# Designing a minibinder for LOB domain-containing protein 11

The target is LOB domain-containing protein 11 from Lamiales, possibly just one domain of it.

Target sequence: MEYSEQTTAIATAEPSPSAVSPTSSSSPPSSPPSPPVILSPCAACKILRRRCVEKCVLAPYFPPTEPLKFTIAHRVFGASNIIKLLQDP

Starting binder sequence: GDKKSLKEKILKYIQKYLKKKVREAVREIRKKGKGLSAEEKRKKIAKIILDAVEEYLKVVEELEKEEKDDD

Computed backbone of the complex, before any changes:
């Protein structure tokens, strides 16, 4: 009965500032050498704070343009369950 | 208030329901898809997960709409 801890602040994800405008889709500039990393991790890897490799099993289903999809999937199922289901179908 | 507690209970119920629904659907894919490649099964499983995400999101949106209508 006293679970009004809920805050609307959760939904303040500002999706609109996709104005990360200078979308550098042209090849990534030559960064410091070593790993030629692509700067567009999928939404799952961005949220999980892990490196998104080219063979990422999550990337085809959680594009960076739709982070809400992984946010909800993570909340409902948990990241480890999603990964297990997709790695070992 | 009361409405926030009820909203949280509804979302927890939907979460439990969707987890069960997905688990059963994945089990069916694994049972009936023994001839499918892993990639084919992965695509089917991903669709099941994403469909459940959409169902959850629809419930969230309906609950938010009711809050605004309480104005």
């Amino acid at each position: 009965m006293e679970y009004s801890e809920q805050t609307t602040a959760i939904a303040t994800a500002e999706p609109s500032p996709s104005a990360v405008s200078p979308t550098s889709s042209s090849s990534p500039p030559s960064s410091p050498p070593s790993p030629p990393v692509i700067l567009s991790p999928c939404a799952a890897c961005k949220i999980l704070r892990r490196r998104c490799v080219e063979k990422c099993v999550l990337a085809p289903y959680f594009p960076p343009t739709e982070p809400l999809k992984f946010t909800i999937a993570h909340r409902v199922f948990g990241a480890s369950n999603i990964i297990k289901l997709l790695q070992d179908p | 208030g009361d409405k926030k507690s009820l909203k949280e209970k509804i979302l927890k119920y939907i979460q439990k329901y969707l987890k069960k629904k997905v688990r059963e659907a994945v089990r069916e894919i694994r049972k009936k898809g023994k001839g499918l490649s892993a990639e084919e099964k992965r695509k089917k499983i991903a669709k099941i997960i994403l469909d459940a995400v959409e169902e959850y999101l629809k419930v969230v949106e309906e609950l938010e709409k009711e809050e605004k209508d309480d104005d």

All structures and outcomes here are computed predictions that no measurement has verified.

## Lys41Arg + Val60Ser

In the binder's second helix, Lys41 rests against target Pro89, while Val60 makes no lasting contact. Is the Lys41Arg + Val60Ser variant predicted to bind worse than the starting design?

No, about equally. Arg41 adds a hydrogen bond to the backbone of target Pro89 and Ser60 stays unengaged, with no net benefit. The starting design remains the template, the best design so far, on which new swaps are made.

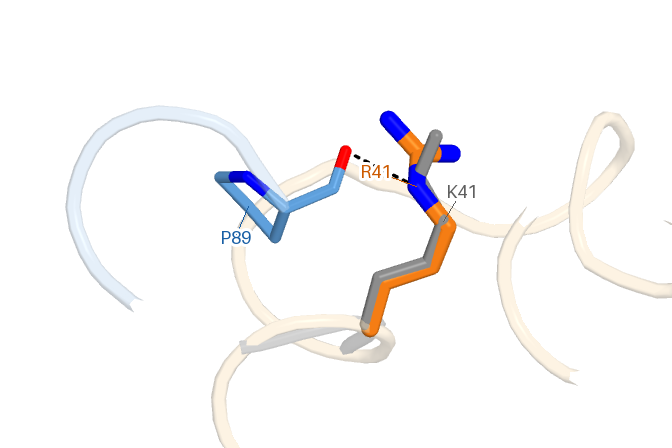
Lys41Arg beside target Pro89, with the old side chain gray, the new one orange and the target blue. Only one of the repeated predictions is pictured each time, with dashes for its possible hydrogen bonds; the text goes by what most predictions agree on, which may be fewer bonds.

## Asp2Pro + Lys41Arg

Binder Asp2, at the start of the first helix, has no steady target partner, and Lys41 touches target Pro89. Assume both are swapped. Is binding predicted to drop?

No, it is predicted to rise, and this variant becomes the template. Arg41 again bonds to the backbone of target Pro89, and binder Ile49 gains contact with target Leu86. Pro2 stays off the interface but may steady the helix's first turn, where proline fits well. Neither swap is tested alone, so the credit goes to the pair.

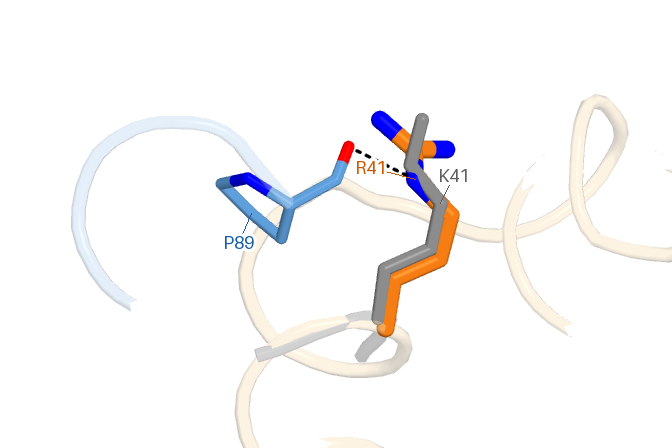
Lys41Arg next to target Pro89.

## Ala38Met + Arg42Leu

In the second helix, binder Ala38 grazes target Pro89. Binder Arg42 lies against target Tyr61, Leu86 and Pro89 and hydrogen-bonds to the Leu86 backbone. Would these swaps make predicted binding worse or better?

Much worse. Met38 reaches target Pro89 and Leu42 meets target Val57, Leu58, Leu86 and Pro89, but the arginine's hydrogen bond and Tyr61 contact disappear. Extra nonpolar contact apparently cannot replace them.

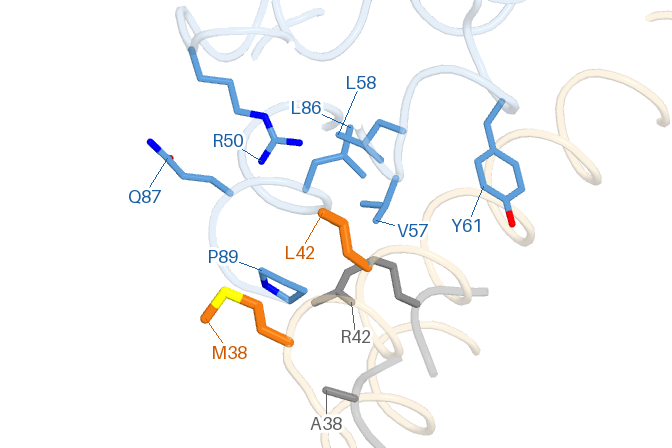
Ala38Met + Arg42Leu among target residues including Val57, Leu58, Tyr61, Leu86 and Pro89.

## Lys43Tyr + Leu50Ser

Further along that helix, binder Lys43 brushes target Tyr61, and binder Leu50 sits on target Phe62. Is this pair of swaps likely to hurt the interaction?

Yes, it is predicted to hurt. Tyr43 bonds to the backbone of target Lys55 and touches Val57 and Pro60. Ser50 touches target Tyr61 and Phe62 and bonds to Lys69, while binder Arg41 loses target Pro89. Small, polar serine may cover the aromatic patch poorly, though Tyr43 could share the blame.

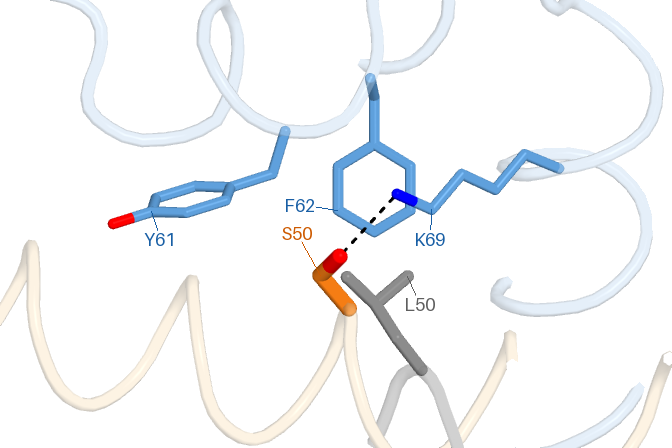
Leu50Ser with target Tyr61, Phe62 and Lys69.

## Lys19Arg + Leu57Arg

Lys19, in the binder's first helix, lies across target Val76 and Phe77. Leu57, in the second, touches target Leu68. Do arginines at both positions damage modelled binding?

They don't; it improves, and both join the template. Arg19 keeps its partners and adds a hydrogen bond to the backbone of target Val76, while Arg57 spans target Leu68 and Ile72. Arginine probably suits these sites because its long stem can cover nonpolar groups while its tip finds a carbonyl or water. Either swap could drive the gain.

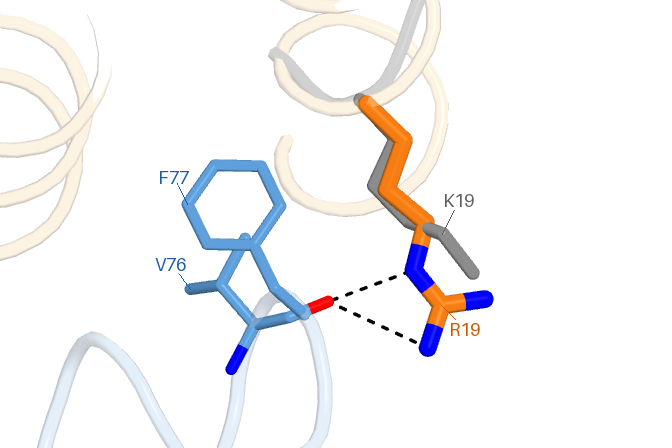
Lys19Arg with target Val76 and Phe77.

## Ile45Lys + Ala46Tyr

Midway along the second helix, binder Ile45 contacts target Leu85 and Pro89, and binder Ala46 meets target Tyr61. Is this variant expected to bind worse?

Yes, far worse, despite new hydrogen bonds. Lys45 bonds to the backbone of target Leu85 and Asp88, and Tyr46 to target Lys69 and the Tyr61 backbone. However, binder positions 30, 42 and 45 all lose target Pro89. A charge and a bulky ring probably disturb a close nonpolar fit.

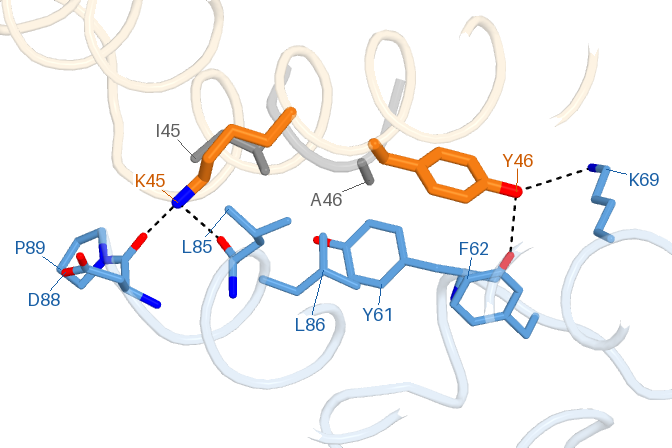
Ile45Lys + Ala46Tyr among target residues including Tyr61, Lys69, Leu85, Asp88 and Pro89.

## Arg42Leu + Leu50Ile

Binder Arg42 holds target Tyr61, Leu86 and Pro89, and binder Leu50 covers target Phe62. Assume these swaps are introduced. Is binding predicted to drop?

Yes, it is. Ile50 touches target Tyr61, Phe62 and Lys69, while Leu42 again picks up target Val57 and Leu58 but cannot bond to the Leu86 backbone. A second setback involving Leu42 suggests that the arginine matters, although both cases include another swap.

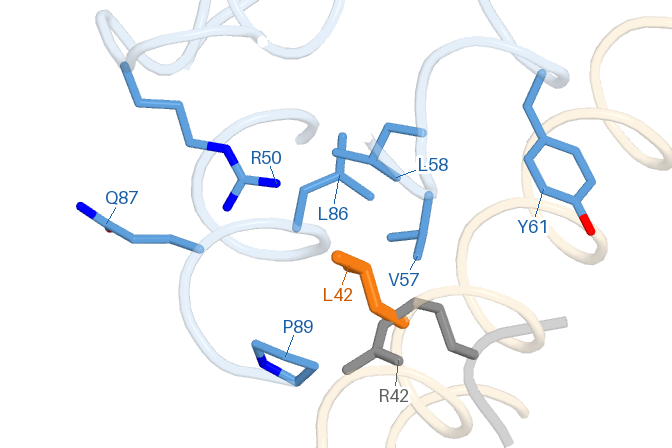
Arg42Leu near target Val57, Leu58, Tyr61, Leu86 and Pro89.

## Ser5Ala + Lys9Arg

Ser5 and Lys9 sit early in the binder's first helix, without steady target contacts. Would swapping them make modelled binding worse or better?

Neither, and the template is unchanged. Ala5 and Arg9 also stay clear of the target, which probably explains the level result.

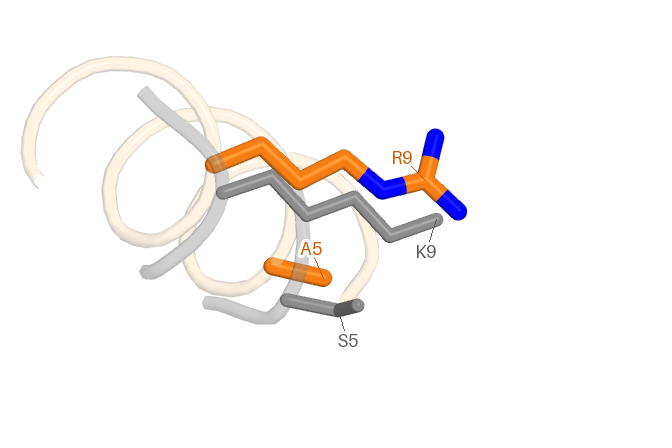
Ser5Ala + Lys9Arg, with no target residue near enough to draw.

## Lys7Val + Arg23Tyr

Binder Lys7 and Arg23, also in the first helix, have no regular partners on the target. Are these swaps likely to hurt the interaction?

No, it is predicted to stay about the same, and neither is kept. Val7 remains unengaged and Tyr23 reaches target Leu85, while binder Ala52 loses target Phe77. The gains and losses may cancel.

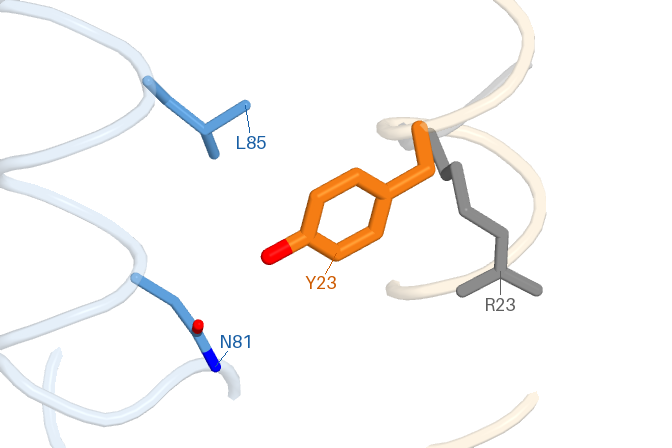
Arg23Tyr with target Asn81 and Leu85.

## Ile14Val + Lys43Arg

Binder Ile14, in the first helix, has no lasting target contact, and Lys43 only skims target Tyr61. Does this pair damage predicted binding?

It doesn't; binding holds steady, and the template stands. Val14 stays off the target and Arg43 still skims Tyr61. These peripheral sites seem to tolerate swaps that preserve their chemistry.

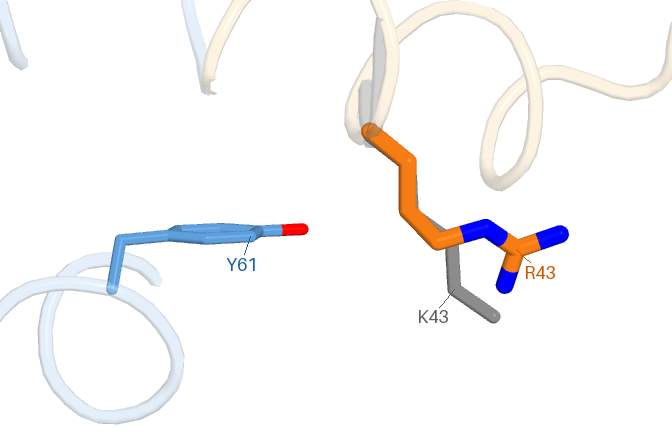
Lys43Arg beside target Tyr61.

## Leu18Asp + Ile45Ala

Binder Leu18, in the first helix, lightly touches target Val76 and Phe77, while binder Ile45 rests on target Leu85 and Pro89. Is this variant predicted to bind worse?

Yes, much worse. Asp18 makes no steady contact, Ala45 keeps only target Leu85, and binder Gln15 loses its bonds to the backbone of target Arg75 and Val76. Both a charge beside a nonpolar patch and a shortened side chain could loosen the interface.

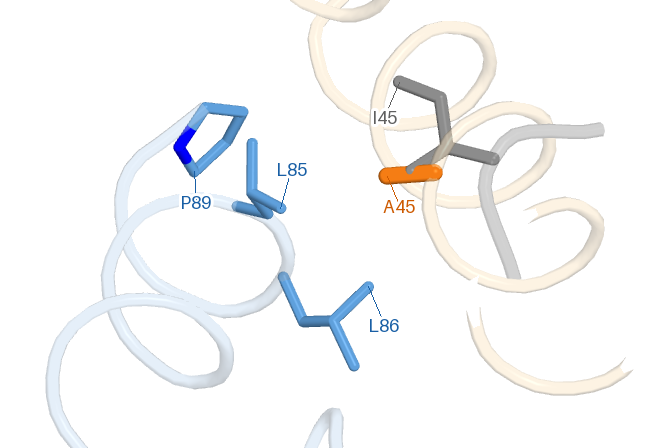
Ile45Ala with target Leu85, Leu86 and Pro89.

## Val22Leu + Ile49Lys

Binder Val22 and Ile49, one from each helix, meet at target Phe77, and Ile49 also contacts target Leu85 and Leu86. Suppose both are swapped. Is binding predicted to drop?

Yes, sharply. The variant finds no reliable placement on the target, so there are no contacts to explain the result. Burying lysine's charge among hydrophobic residues is a plausible cause, and the larger Leu22 may add crowding.

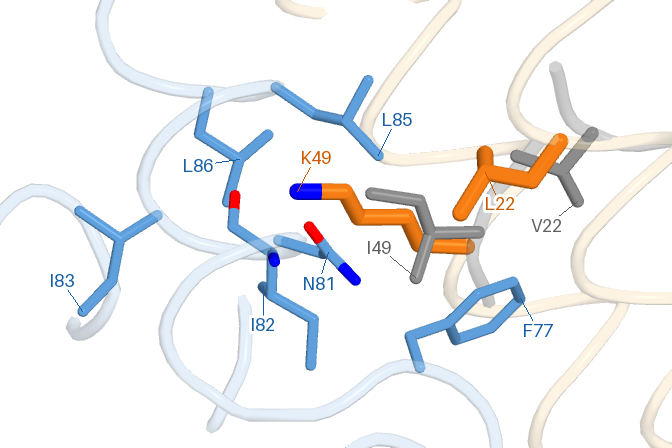
Val22Leu + Ile49Lys overlaid on the template's pose, near target Phe77, Ile82, Leu85 and Leu86.

## Ala38Glu + Ile49Ala

Binder Ala38 just reaches target Pro89, while binder Ile49 spans target Phe77, Leu85 and Leu86. Would these swaps make expected binding worse or better?

Worse. Glu38 settles against target Pro89, but Ala49 retains only target Phe77. Alanine is probably too short to fill the space beside the two leucines, although an effect of Glu38 cannot be excluded.

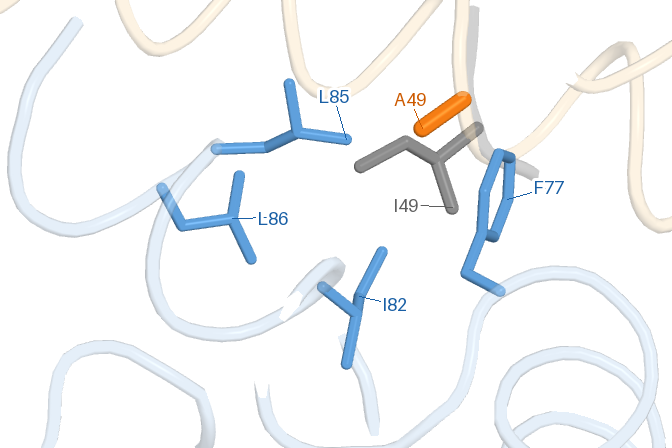
Ile49Ala with target Phe77, Ile82, Leu85 and Leu86.

## Arg19Trp + Val53Met

Binder Arg19 contacts target Val76 and Phe77 and bonds to the Val76 backbone. Val53, in the binder's second helix, nestles against target Lys69, Ile72 and Ala73. Are these swaps likely to hurt?

Yes, the predicted loss is large. Trp19 gives up the hydrogen bond and lies on target Phe77, Asn81 and Leu85. Met53 extends to target Phe62, which binder Leu50 loses, and binder Tyr56 leaves target Ile72. The added bulk may displace well-seated neighbours.

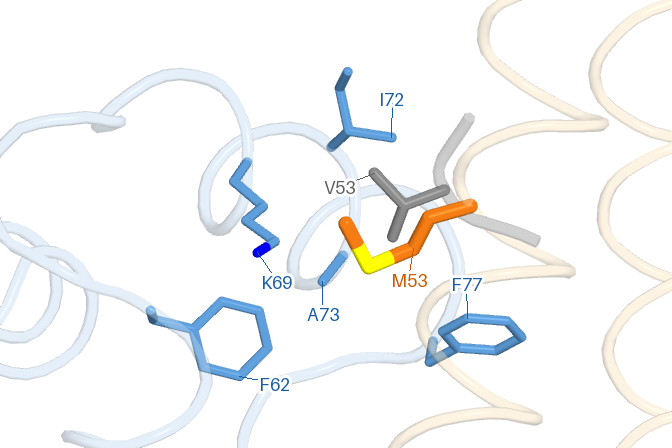
Val53Met with target Phe62, Lys69, Ile72, Ala73 and Phe77.

## Arg30Phe + Tyr56Phe

Binder Arg30, late in the first helix, bonds to the backbone of target Asp88 and touches Pro89. Binder Tyr56, in the second, lies along target Ile72, Arg75 and Val76 and bonds to Arg75. Do two phenylalanines damage computed binding?

They do; it suffers. Both rings keep the packing partners of the old residues, but neither can form their hydrogen bonds. Losing one or both bonds is the likely cost.

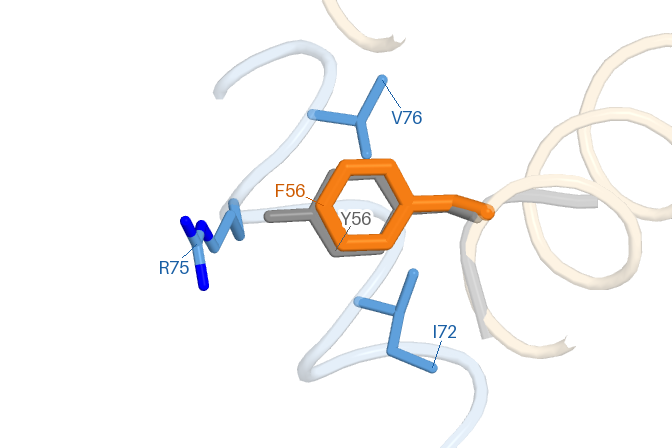
Tyr56Phe with target Ile72, Arg75 and Val76.

## Arg30Val + Glu39Lys

Binder Arg30 reaches target Asp88 and Pro89, while Glu39, in the binder's second helix, grazes target Tyr61. Is this variant expected to bind worse?

Yes, worse. Val30 hardly reaches target Pro89, Lys39 has no steady partner, and binder Arg41 loses its bond to the Pro89 backbone. Together with the previous variant, this suggests that position 30 needs a long hydrogen-bond donor.

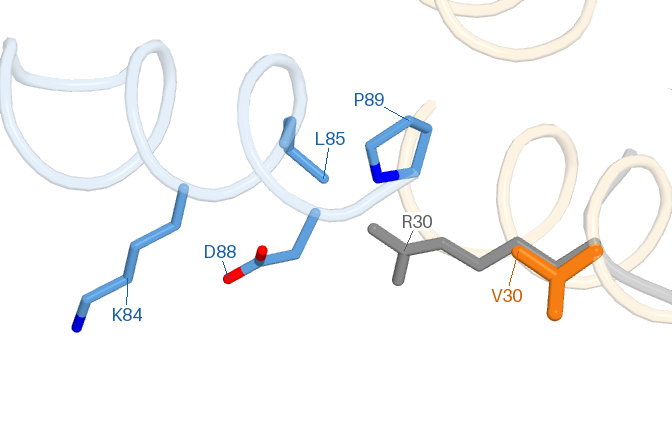
Arg30Val with target Lys84, Leu85, Asp88 and Pro89.

## Val22Ala + Ala46Gln

Binder Val22 touches target Phe77, and binder Ala46 sits against target Tyr61. Assume the first shrinks and the second grows. Is binding predicted to drop?

Yes, steeply, and the binder shifts on the target. Ala22 leaves target Phe77, and Gln46 bonds to the target's Tyr61 backbone. Binder Arg27 gains a salt bridge to target Asp88, but binder Gln15 and Arg19 lose bonds to target Arg75 and Val76, respectively. As with Tyr46, a larger residue may not fit here, and Ala22 may leave a gap.

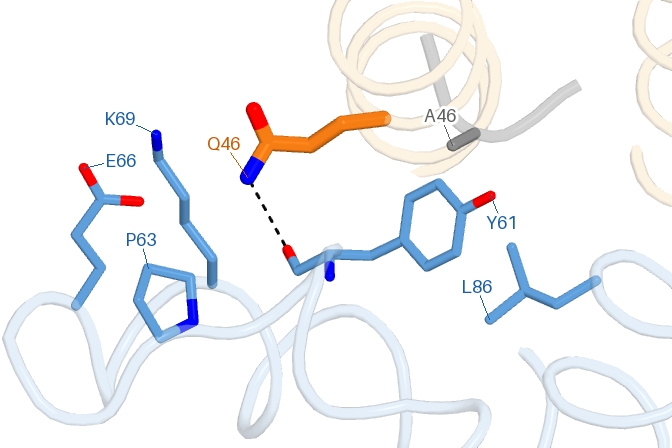
Ala46Gln with target Tyr61, Pro63, Glu66, Lys69 and Leu86.

## Val22Ala + Ile49Pro

Binder Val22 and Ile49 share target Phe77, with Ile49 also covering target Leu85 and Leu86. Would this pair make modelled binding worse or better?

Far worse. Both new residues still touch target Phe77, but Pro49 misses target Leu86, and binder Arg30 and Arg41 no longer rest on target Pro89. Proline in mid-helix interrupts backbone hydrogen bonding, so it may distort the binder as well as thinning the interface.

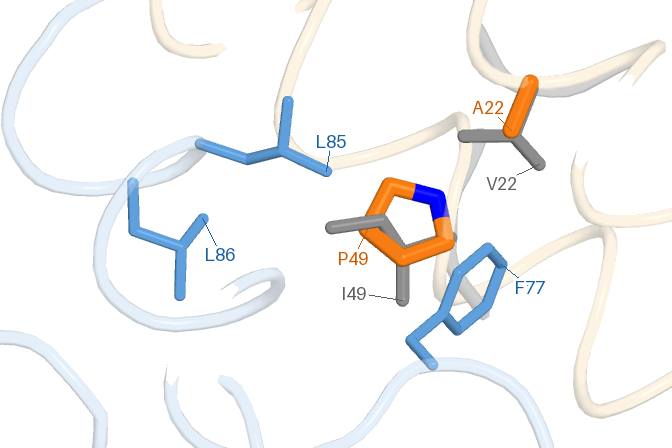
Val22Ala + Ile49Pro with target Phe77, Leu85 and Leu86.

## Ala38Gly + Glu39Gly

Binder Ala38 and Glu39 make only glancing contact with target Pro89 and Tyr61, respectively. Are two glycines likely to hurt the interaction?

No, it is predicted to stay about level, and the template is retained. Gly38 still grazes target Pro89, while Gly39 has no steady contact. The original side chains apparently contribute little.

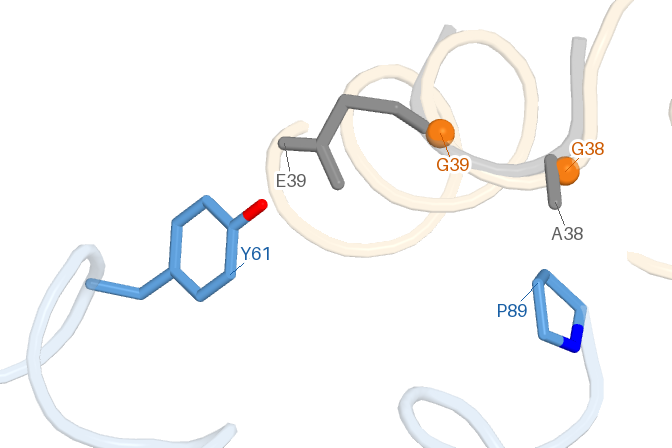
Ala38Gly + Glu39Gly with target Tyr61 and Pro89.

## Asp2Pro + Lys19Arg + Lys41Arg + Leu57Arg

The best design overall carries these four swaps. It is predicted to bind better than the starting design, with a confidently modelled interface.

Final binder sequence: GPKKSLKEKILKYIQKYLRKKVREAVREIRKKGKGLSAEERRKKIAKIILDAVEEYRKVVEELEKEEKDDD

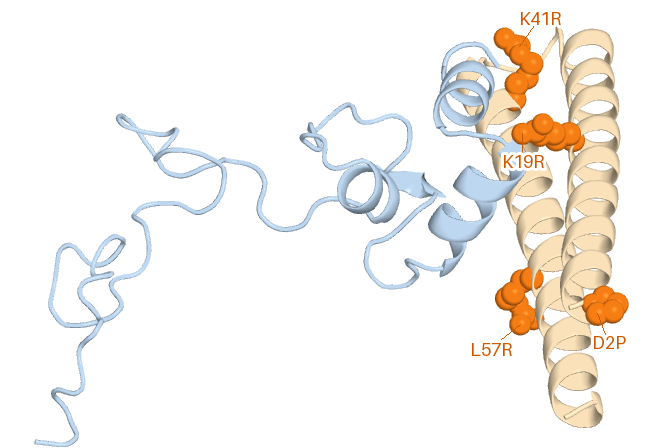
The whole final complex, with the target pale blue, the binder pale orange and the side chains that differ from the start as orange spheres.

## What this target wants from a binder

The predictions favor two helices presenting a closely fitted nonpolar surface, though paired swaps make each position's role an inference. Medium-sized hydrophobic residues at binder positions 22, 26, 45 and 49 cover target Phe77, Leu85, Leu86 and Pro89. Beside them, the binder fares best with a small Ala46 against target Tyr61, Leu50 on target Phe62, and a compact Val53 against target Lys69, Ile72 and Ala73.

Around this core, the predictions favor long hydrogen-bond donors. Binder Gln15 and Arg19 reach the target backbone around Arg75 and Val76, while binder Arg30, Arg41 and Arg42 reach it at Asp88, Pro89 and Leu86, respectively. Binder Tyr56 both packs against and bonds to target Arg75, and binder Arg57 covers target Leu68 and Ile72.

They disfavor charges at binder positions 18, 45 and 49, smaller side chains in the core, extra bulk at 46 or 53, proline in mid-helix, and nonpolar replacements for Arg19, Arg30 or Arg42. Peripheral sites are more forgiving, but a new contact is unlikely to help if it costs the fit of the core or the hydrogen bonds around it.